# Shaping a minibinder against an Alistipes DUF6984 protein

A tryptophan lies on a strand of the target, a DUF6984 domain-containing protein from Alistipes, with acidic side chains and a loop phenylalanine nearby. An 89-residue helical minibinder is modelled against this surface. All structures and binding effects described here are computed, and none is an experimental measurement.

Target sequence: MLDEYKKNIRKPNPEELRLIKFLVQKASLNMSEGWERSLTVSCLNDGGMGSMKLYMSLPPKEIISTIFVSECSFKDSDGIDVLASLYLDQDHEICEVDIWKADFSPLIRISSDISL

Starting binder sequence: MSFAEEKKEALRETAEALIEKAEELKGMDLTAVILNEFKQAFRQVAEEMGMSLDEAFEYVPNSEMGQIVKEAQDEIYKEALAKLKELLQ

Predicted structure:
Amino acid sequence: MLDEYKKNIRKPNPEELRLIKFLVQKASLNMSEGWERSLTVSCLNDGGMGSMKLYMSLPPKEIISTIFVSECSFKDSDGIDVLASLYLDQDHEICEVDIWKADFSPLIRISSDISL
Amino acid sequence: MSFAEEKKEALRETAEALIEKAEELKGMDLTAVILNEFKQAFRQVAEEMGMSLDEAFEYVPNSEMGQIVKEAQDEIYKEALAKLKELLQ
């Protein structure tokens, strides 16, 4: 689990934002207009697979509980299947994208060809 | 047994268990099912061996044995996916 004091909070890059928007849309979440402008992320220590905490406001709030709301898959550039999963916190705000690659190797890139 | 070997064995056992209950998986996203189960197996093995997740994640990419295990894990996943697709045709 990522230590709070070591957070490197930043704006998502374009590939990350595309993935987050896809997962949000797939979950049919009611997001305020322009919600993306408030979004920041930090990388989790997951061996480079790309999991990240999501923050809709700063400073980060304490996460007490999470609930899974959507997932999608894609192939990484090396052909390995990847699963990305979106979670909400106790206040029903997006808080985490968990990424798992089938061979547990670092993610090369988030594909533009996301399925399901 | 090393962490790499324990992880590989746990993934193989996980894949076999999924295949044994294939009918329960009808209609599900098989990629998601397999990868979610692999995630849980990885975390379980790390916990059982007293490894932090940081240690467990760094082990694989930093060794020659880690490369061999990475290739084996992908093959286990691909074989499981193909078998489940065949059974649920």
């Amino acid at each position: 689990m990522l230590d709070e004091y070591k957070k490197n909070i930043r704006k998502p890059n374009p590939e990350e934002l595309r993935l987050i928007k896809f997962l949000v849309q797939k979950a049919s979440l009611n997001m305020s207009e322009g919600w993306e402008r408030s979004l920041t992320v930090s990388c989790l220590n997951d061996g480079g697979m790309g999991s990240m905490k999501l923050y809709m406001s700063l400073p980060p709030k304490e996460i007490i509980s999470t609930i899974f709301v959507s997932e999608c898959s894609f192939k990484d550039s090396d052909g390995i299947d990847v699963l990305a999963s979106l979670y909400l916190d106790q206040d029903h705000e997006i808080c985490e994208v968990d990424i798992w690659k089938a061979d547990f190797s670092p993610l090369i890139r988030i594909s533009s060809d996301i399925s399901l | 047994m090393s962490f790499a070997e324990e992880k590989k064995e746990a993934l193989r056992e996980t894949a076999e268990a999924l295949i044994e209950k294939a009918e329960e998986l009808k209609g599900m996203d098989l990629t998601a099912v397999i990868l979610n189960e692999f995630k849980q197996a990885f975390r379980q093995v790390a916990e059982e061996m007293g490894m932090s997740l940081d240690e467990a994640f760094e082990y694989v990419p930093n060794s020659e044995m880690g490369q061999i295990v990475k290739e084996a894990q992908d093959e286990i996943y691909k074989e499981a996916l193909a078998k489940l697709k065949e059974l649920l045709q």

Each mutant is made from, and compared with, the working design, meaning the highest-ranked binder up to that point. Substitutions always refer to the binder.

## The target's strands and adjoining loop

Binder Leu35, on helix 2, rests against target Asp81, Val82, Leu83 and Ala102. What does L35Y do?

The mutant ranks far lower, and the starting sequence remains the working design. No reliable bound arrangement emerges, so the tyrosine's contacts are unknown. Its long, rigid ring probably cannot fit the space that leucine occupies.

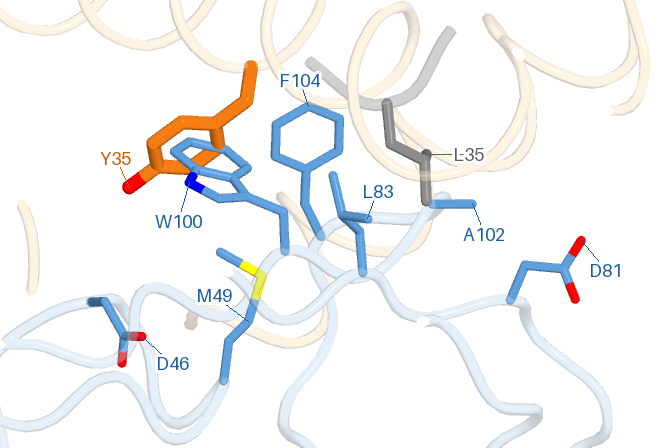
L35Y is laid onto the earlier design's pose, with the old side chain in gray, the new one in orange and target residues, including Asp81, Leu83, Trp100 and Ala102, in blue. The close-ups each come from a single predicted structure, whose polar contacts are dashed; only those that persist from model to model count as bonds in the text.

Binder Lys7 on helix 1 only grazes target Phe104, and binder Asn36 on helix 2 just reaches target Glu71 and Leu83. How do K7F and N36R fare together?

The pair is predicted to be beneficial, and both enter the working design. Phe7 lies against target Phe104, while Arg36 forms a salt bridge with target Glu71. Elsewhere, binder Leu35 gains contact with target Trp100, and binder Gln73 hydrogen bonds to the backbone of target Lys101. Aromatic packing and charge pairing are both plausible contributors, but this mutant cannot separate them.

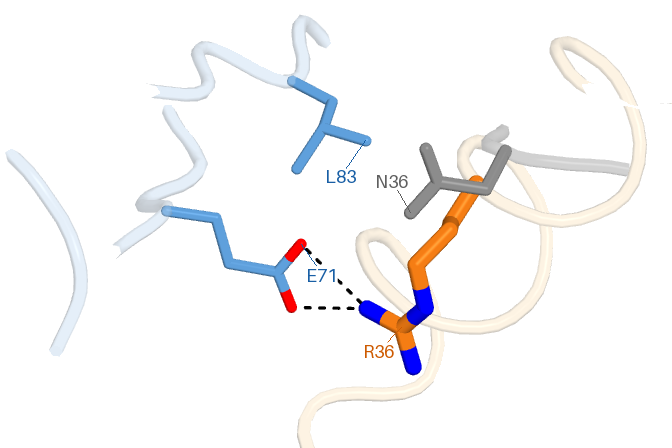
N36R is shown with target Glu71 and Leu83.

On helix 4, binder Tyr77 hydrogen bonds to target Asp81 and presses against both that residue and Ala102. What follows from Y77M?

This mutant is expected to be a much weaker binder, so tyrosine stays. Met77 scarcely reaches target Asp81, and other contacts disappear, including the one between binder Leu35 and target Trp100. A flexible chain likely cannot replace the broad, flat surface of a ring here.

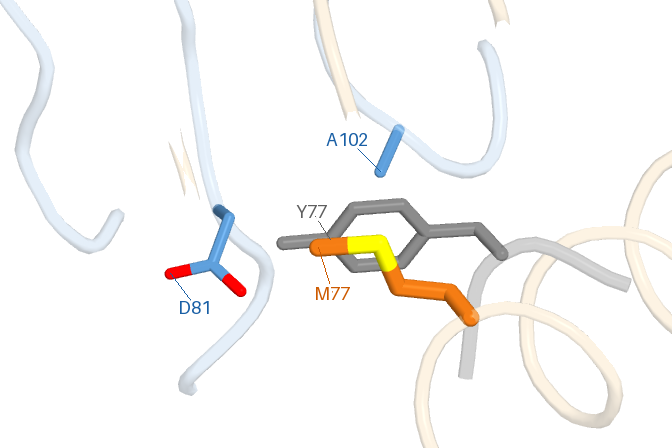
Y77M appears beside target Asp81 and Ala102.

Binder Arg36 lies along target Glu71 and pairs with its charge. Where does R36I rank?

It ranks far lower, and arginine is retained. Ile36 touches target Leu83, but the salt bridge is gone and binder Leu35 loses contact with target Val82. This suggests that a long, positive side chain suits the spot better than a branched, nonpolar one, though isoleucine may also bring a penalty of its own.

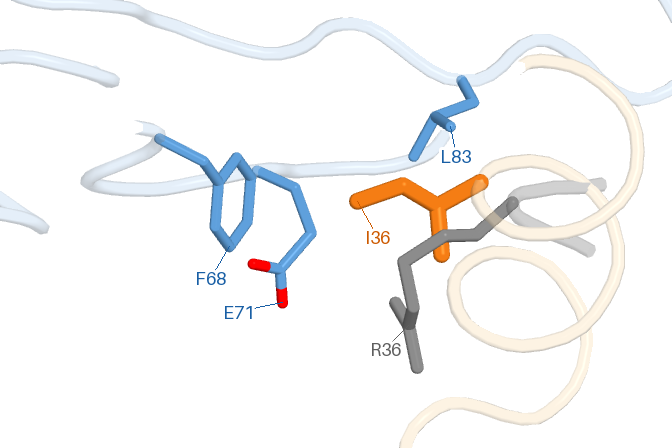
R36I is drawn with target Phe68, Glu71 and Leu83.

Binder Asp74, on helix 4, sits against target Asp103, which carries the same charge. What is the effect of D74L?

The predicted effect is strongly positive, and Leu74 joins the working design. It nestles against target Ile80, Ala102 and Asp103, and its backbone hydrogen bonds to that of Ala102. The substitution probably does two jobs at once, removing repulsion between carboxylates and covering a nonpolar patch.

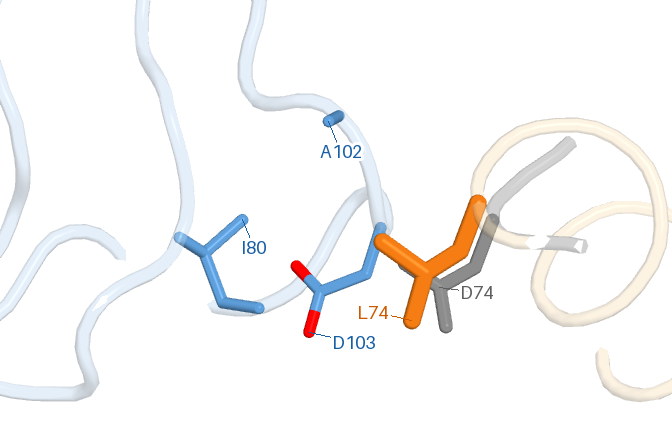
D74L is shown among target Ile80, Ala102 and Asp103.

## Along binder helices 2 and 4

Binder Glu86, near the end of helix 4, has no lasting contact with the target. Does reversing its charge with E86K matter?

The substitution is predicted to be neutral and is not kept. Lys86 finds no partner either, and presumably lies too far from the target's acidic residues for its charge to count.

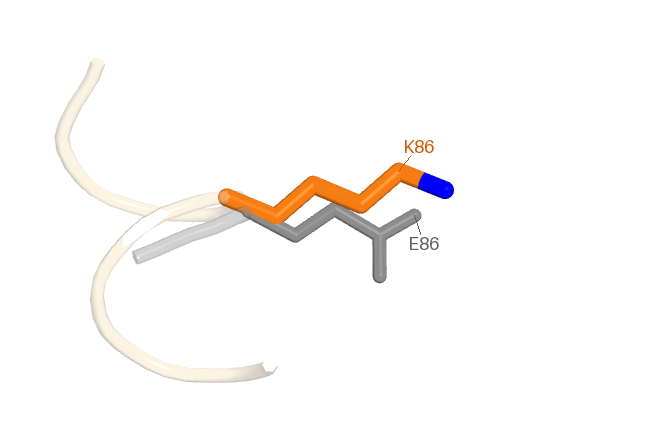
E86K is shown with no target residue close enough to draw.

Binder Ala32, on helix 2, lightly brushes target Glu71, Ser73 and Leu83. How does A32Y compare?

It is expected to hurt considerably, so alanine remains. Tyr32 meets target Ser73, but binder Asp29 loses its hydrogen bond to that serine and binder Thr31 loses its contact there too. The hydrogen bond from binder Gln73 to target Trp100 also goes. A small residue seems to allow a close approach that the large ring obstructs.

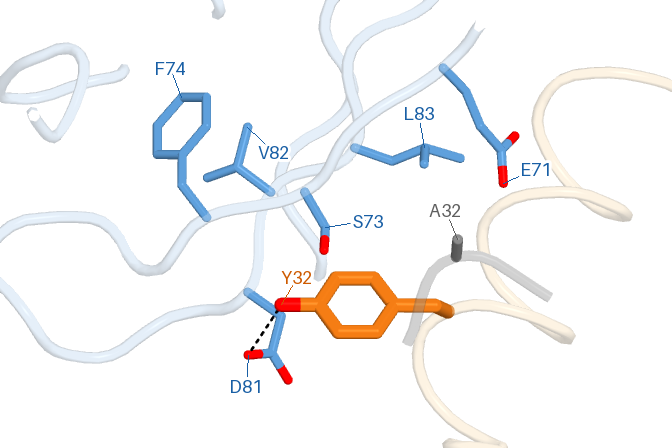
A32Y appears with target residues including Glu71, Ser73 and Leu83.

On helix 4, binder Val69 touches target Phe104. Binder Gln73 lies against target Ala102 and Phe104, and hydrogen bonds to Trp100 and the backbone of Lys101 and Ala102. What happens with V69Y and Q73W together?

The predicted effect is strongly negative, and neither is adopted. Tyr69 makes no persistent contact, while Trp73 keeps only the contact with target Phe104. Binder Leu74 also loses its backbone hydrogen bond. Losing the glutamine's polar network is a likely cause, although either substitution could contribute.

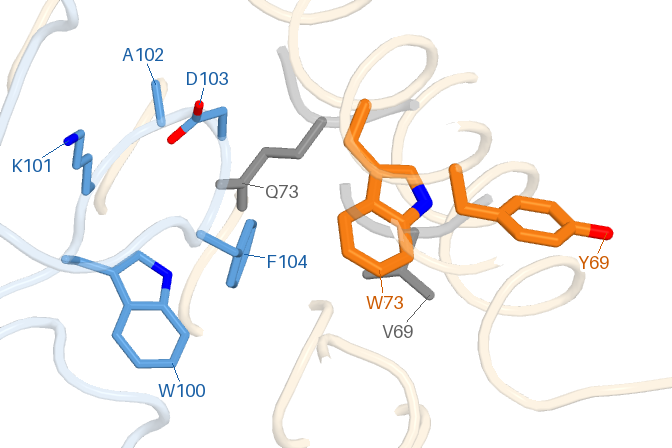
V69Y and Q73W are drawn with the target stretch from Trp100 to Phe104.

Binder Tyr77 still covers target Asp81 and Ala102 and hydrogen bonds to the aspartate. What does Y77F change?

The mutant ranks about level with the working design, which keeps tyrosine. Phe77 contacts the same target residues without the hydrogen bond. Set beside the methionine result, this implies that the aromatic ring does most of the work and the hydroxyl adds little.

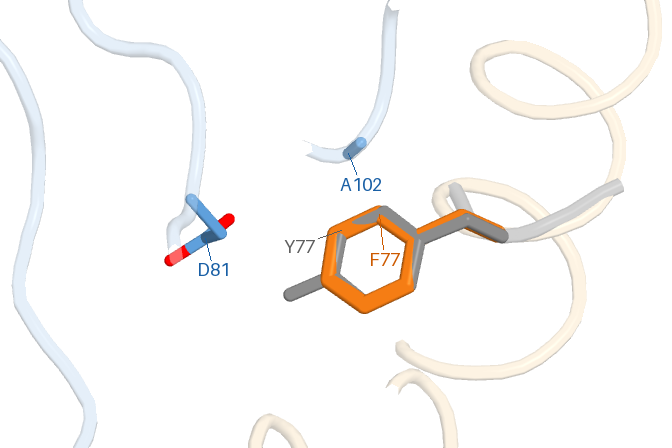
Y77F is shown beside target Asp81 and Ala102.

Binder Leu35 is now surrounded by target Asp81, Val82, Leu83, Trp100 and Ala102. How does L35W fare?

It is predicted to be highly deleterious, and leucine stays. As with tyrosine, the binder cannot be placed on the target with confidence. Both results point to a snug pocket in which extra hydrophobic surface is of no use if the side chain does not fit.

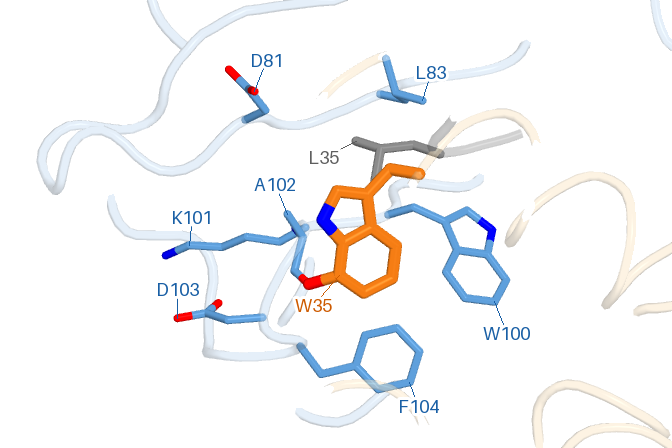
L35W appears with target residues including Asp81, Leu83, Trp100 and Ala102.

Binder Leu35 and Tyr77 both touch target Asp81 and Ala102, from different helices. What comes of combining L35W with Y77R?

This mutant ranks far lower and is set aside. Arginine could in principle pair with target Asp81, but there is no dependable model of the complex to show it. Because L35W alone is already so damaging in prediction, the result says little about Arg77 except that it offers no rescue.

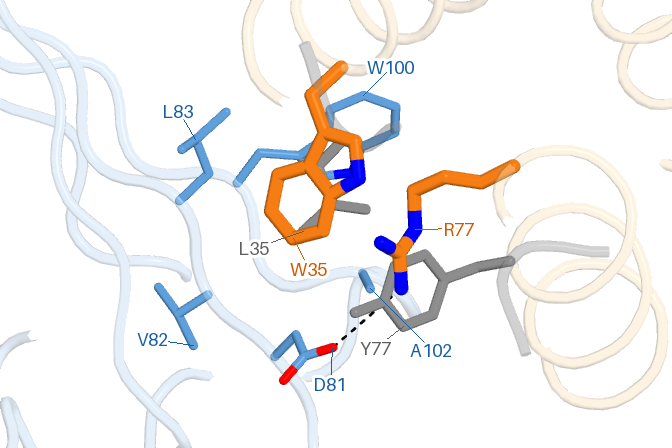
L35W and Y77R are drawn with target Asp81, Val82, Leu83, Trp100 and Ala102.

## Binder helix 3 and its neighbors

Binder Pro61, in helix 3, makes no consistent contact with the target. What does P61E do?

The mutant is expected to be a stronger binder and becomes the working design. Glu61 rests against Gly47 in a target loop. That contact may contribute, but so may the removal of proline, which restricts the backbone and lacks the amide hydrogen used in helical hydrogen bonds.

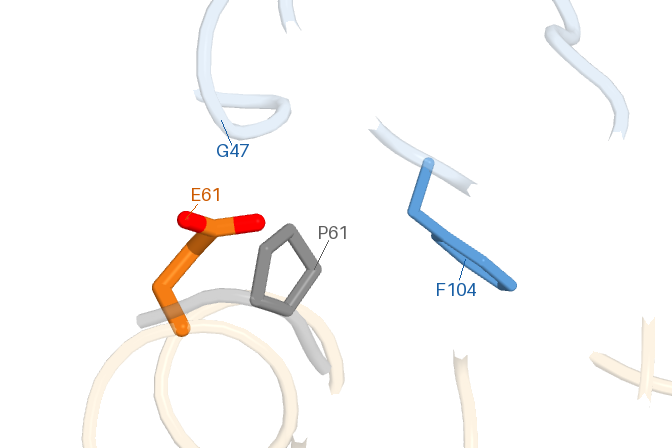
P61E is shown with target Gly47 and Phe104.

Binder Gln73 hydrogen bonds to target Trp100 and the backbone of Lys101 and Ala102, while touching Ala102 and Phe104. Where does Q73F rank?

It ranks far lower, so glutamine is retained. Phe73 contacts target Trp100, Ala102 and Phe104 but makes none of the hydrogen bonds. Binder Phe7 also parts from target Phe104, and binder Leu35 from target Trp100. The ring probably covers polar groups without satisfying them and crowds its neighbors, an explanation that also fits the earlier Trp73 mutant.

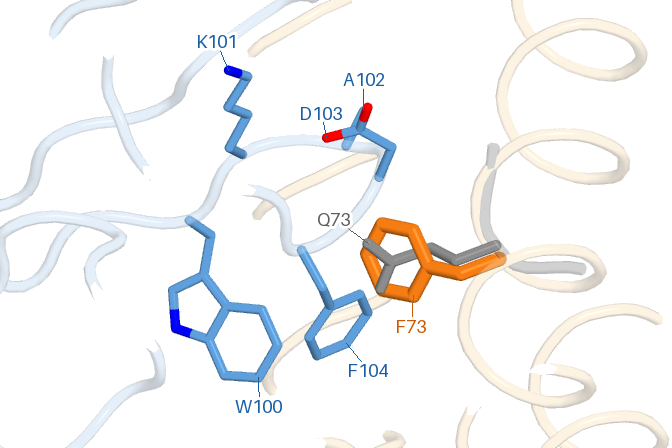
Q73F appears with the target stretch from Trp100 to Phe104.

Binder Lys83, on helix 4, has no regular partner on the target. What is the effect of K83L?

The predicted effect is negligible, and lysine stays. Leu83 does not engage the target either, so the added nonpolar surface apparently has nothing to cover.

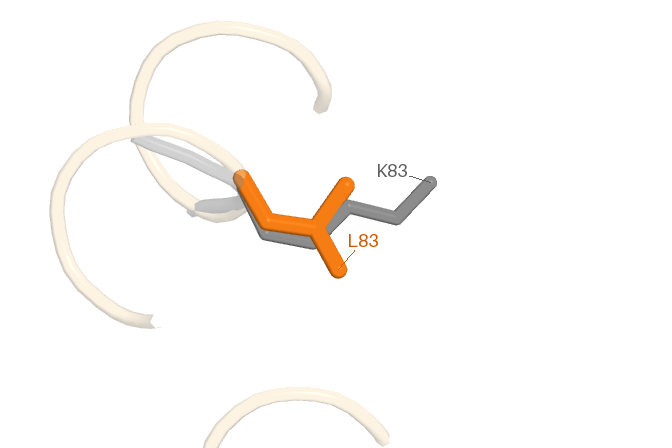
K83L is shown with no target residue near enough to include.

Binder Glu61 lies against target Gly47. How does E61S compare?

The two rank about equally, and glutamate remains in the working design. Ser61 only skims target Gly47. Since a short, uncharged residue does as well, the earlier gain probably owes more to removing proline than to the charge or reach of glutamate.

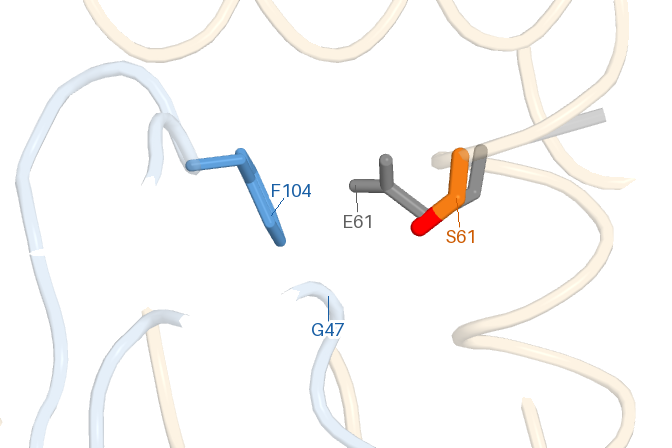
E61S is drawn with target Gly47 and Phe104.

Binder Arg43, on helix 2, forms a salt bridge with target Asp98. What follows from R43K?

It is predicted to be neutral and is not carried forward. Lys43 holds no stable contact, so the bridge is lost at little apparent cost. One possible reason is that binder Lys39 already pairs with the same aspartate.

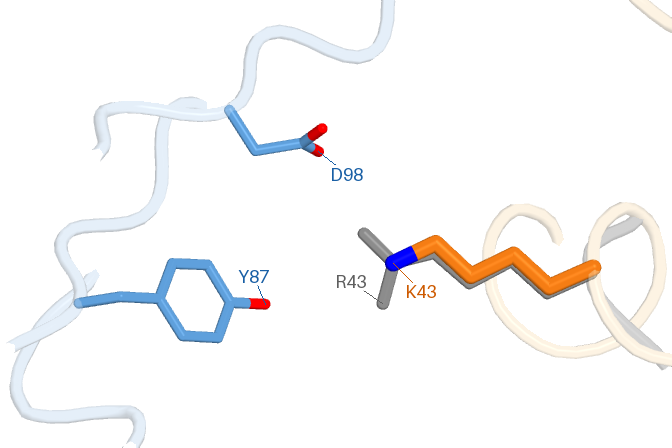
R43K appears with target Tyr87 and Asp98.

## The interface as a whole

The best design overall carries K7F, N36R, P61E and D74L. It ranks far higher than the start, and its interface is predicted with confidence.

Final binder sequence: MSFAEEFKEALRETAEALIEKAEELKGMDLTAVILREFKQAFRQVAEEMGMSLDEAFEYVENSEMGQIVKEAQLEIYKEALAKLKELLQ

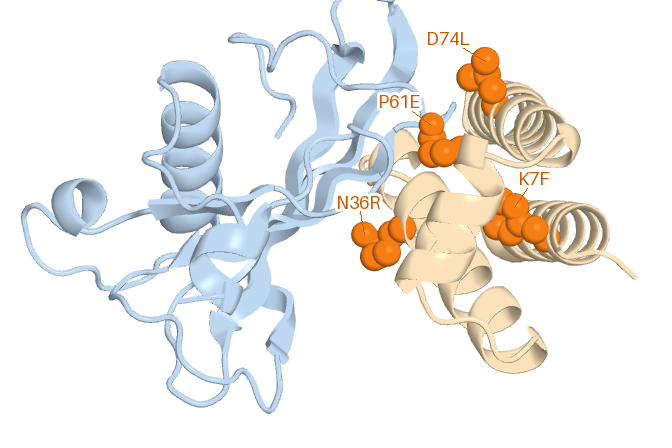
The final complex shows the target in pale blue and the binder in pale orange, with side chains that differ from the start as orange spheres.

The predictions favor a close-fitting core around target Asp81, Trp100 and Ala102. On the binder, this means leucine at 35, a hydrogen-bonding glutamine at 73, a nonpolar leucine at 74 and an aromatic ring at 77, either tyrosine or phenylalanine. Binder Phe7, Phe42 and Phe57 add modelled packing around target Trp100 and Phe104, though none is tested alone.

Around that core, the predictions favor binder Arg36 opposite target Glu71, a small residue at binder position 32, and glutamate or serine in place of proline at 61. Binder Lys39, never varied, supplies a positive charge to target Asp98, while the substitutions tried at binder positions 43, 83 and 86 make little difference.

The binder features they disfavor are large rings at 32 and 35, isoleucine at 36, an aromatic replacement for Gln73, methionine at 77, and a negative charge at 74 beside target Asp103.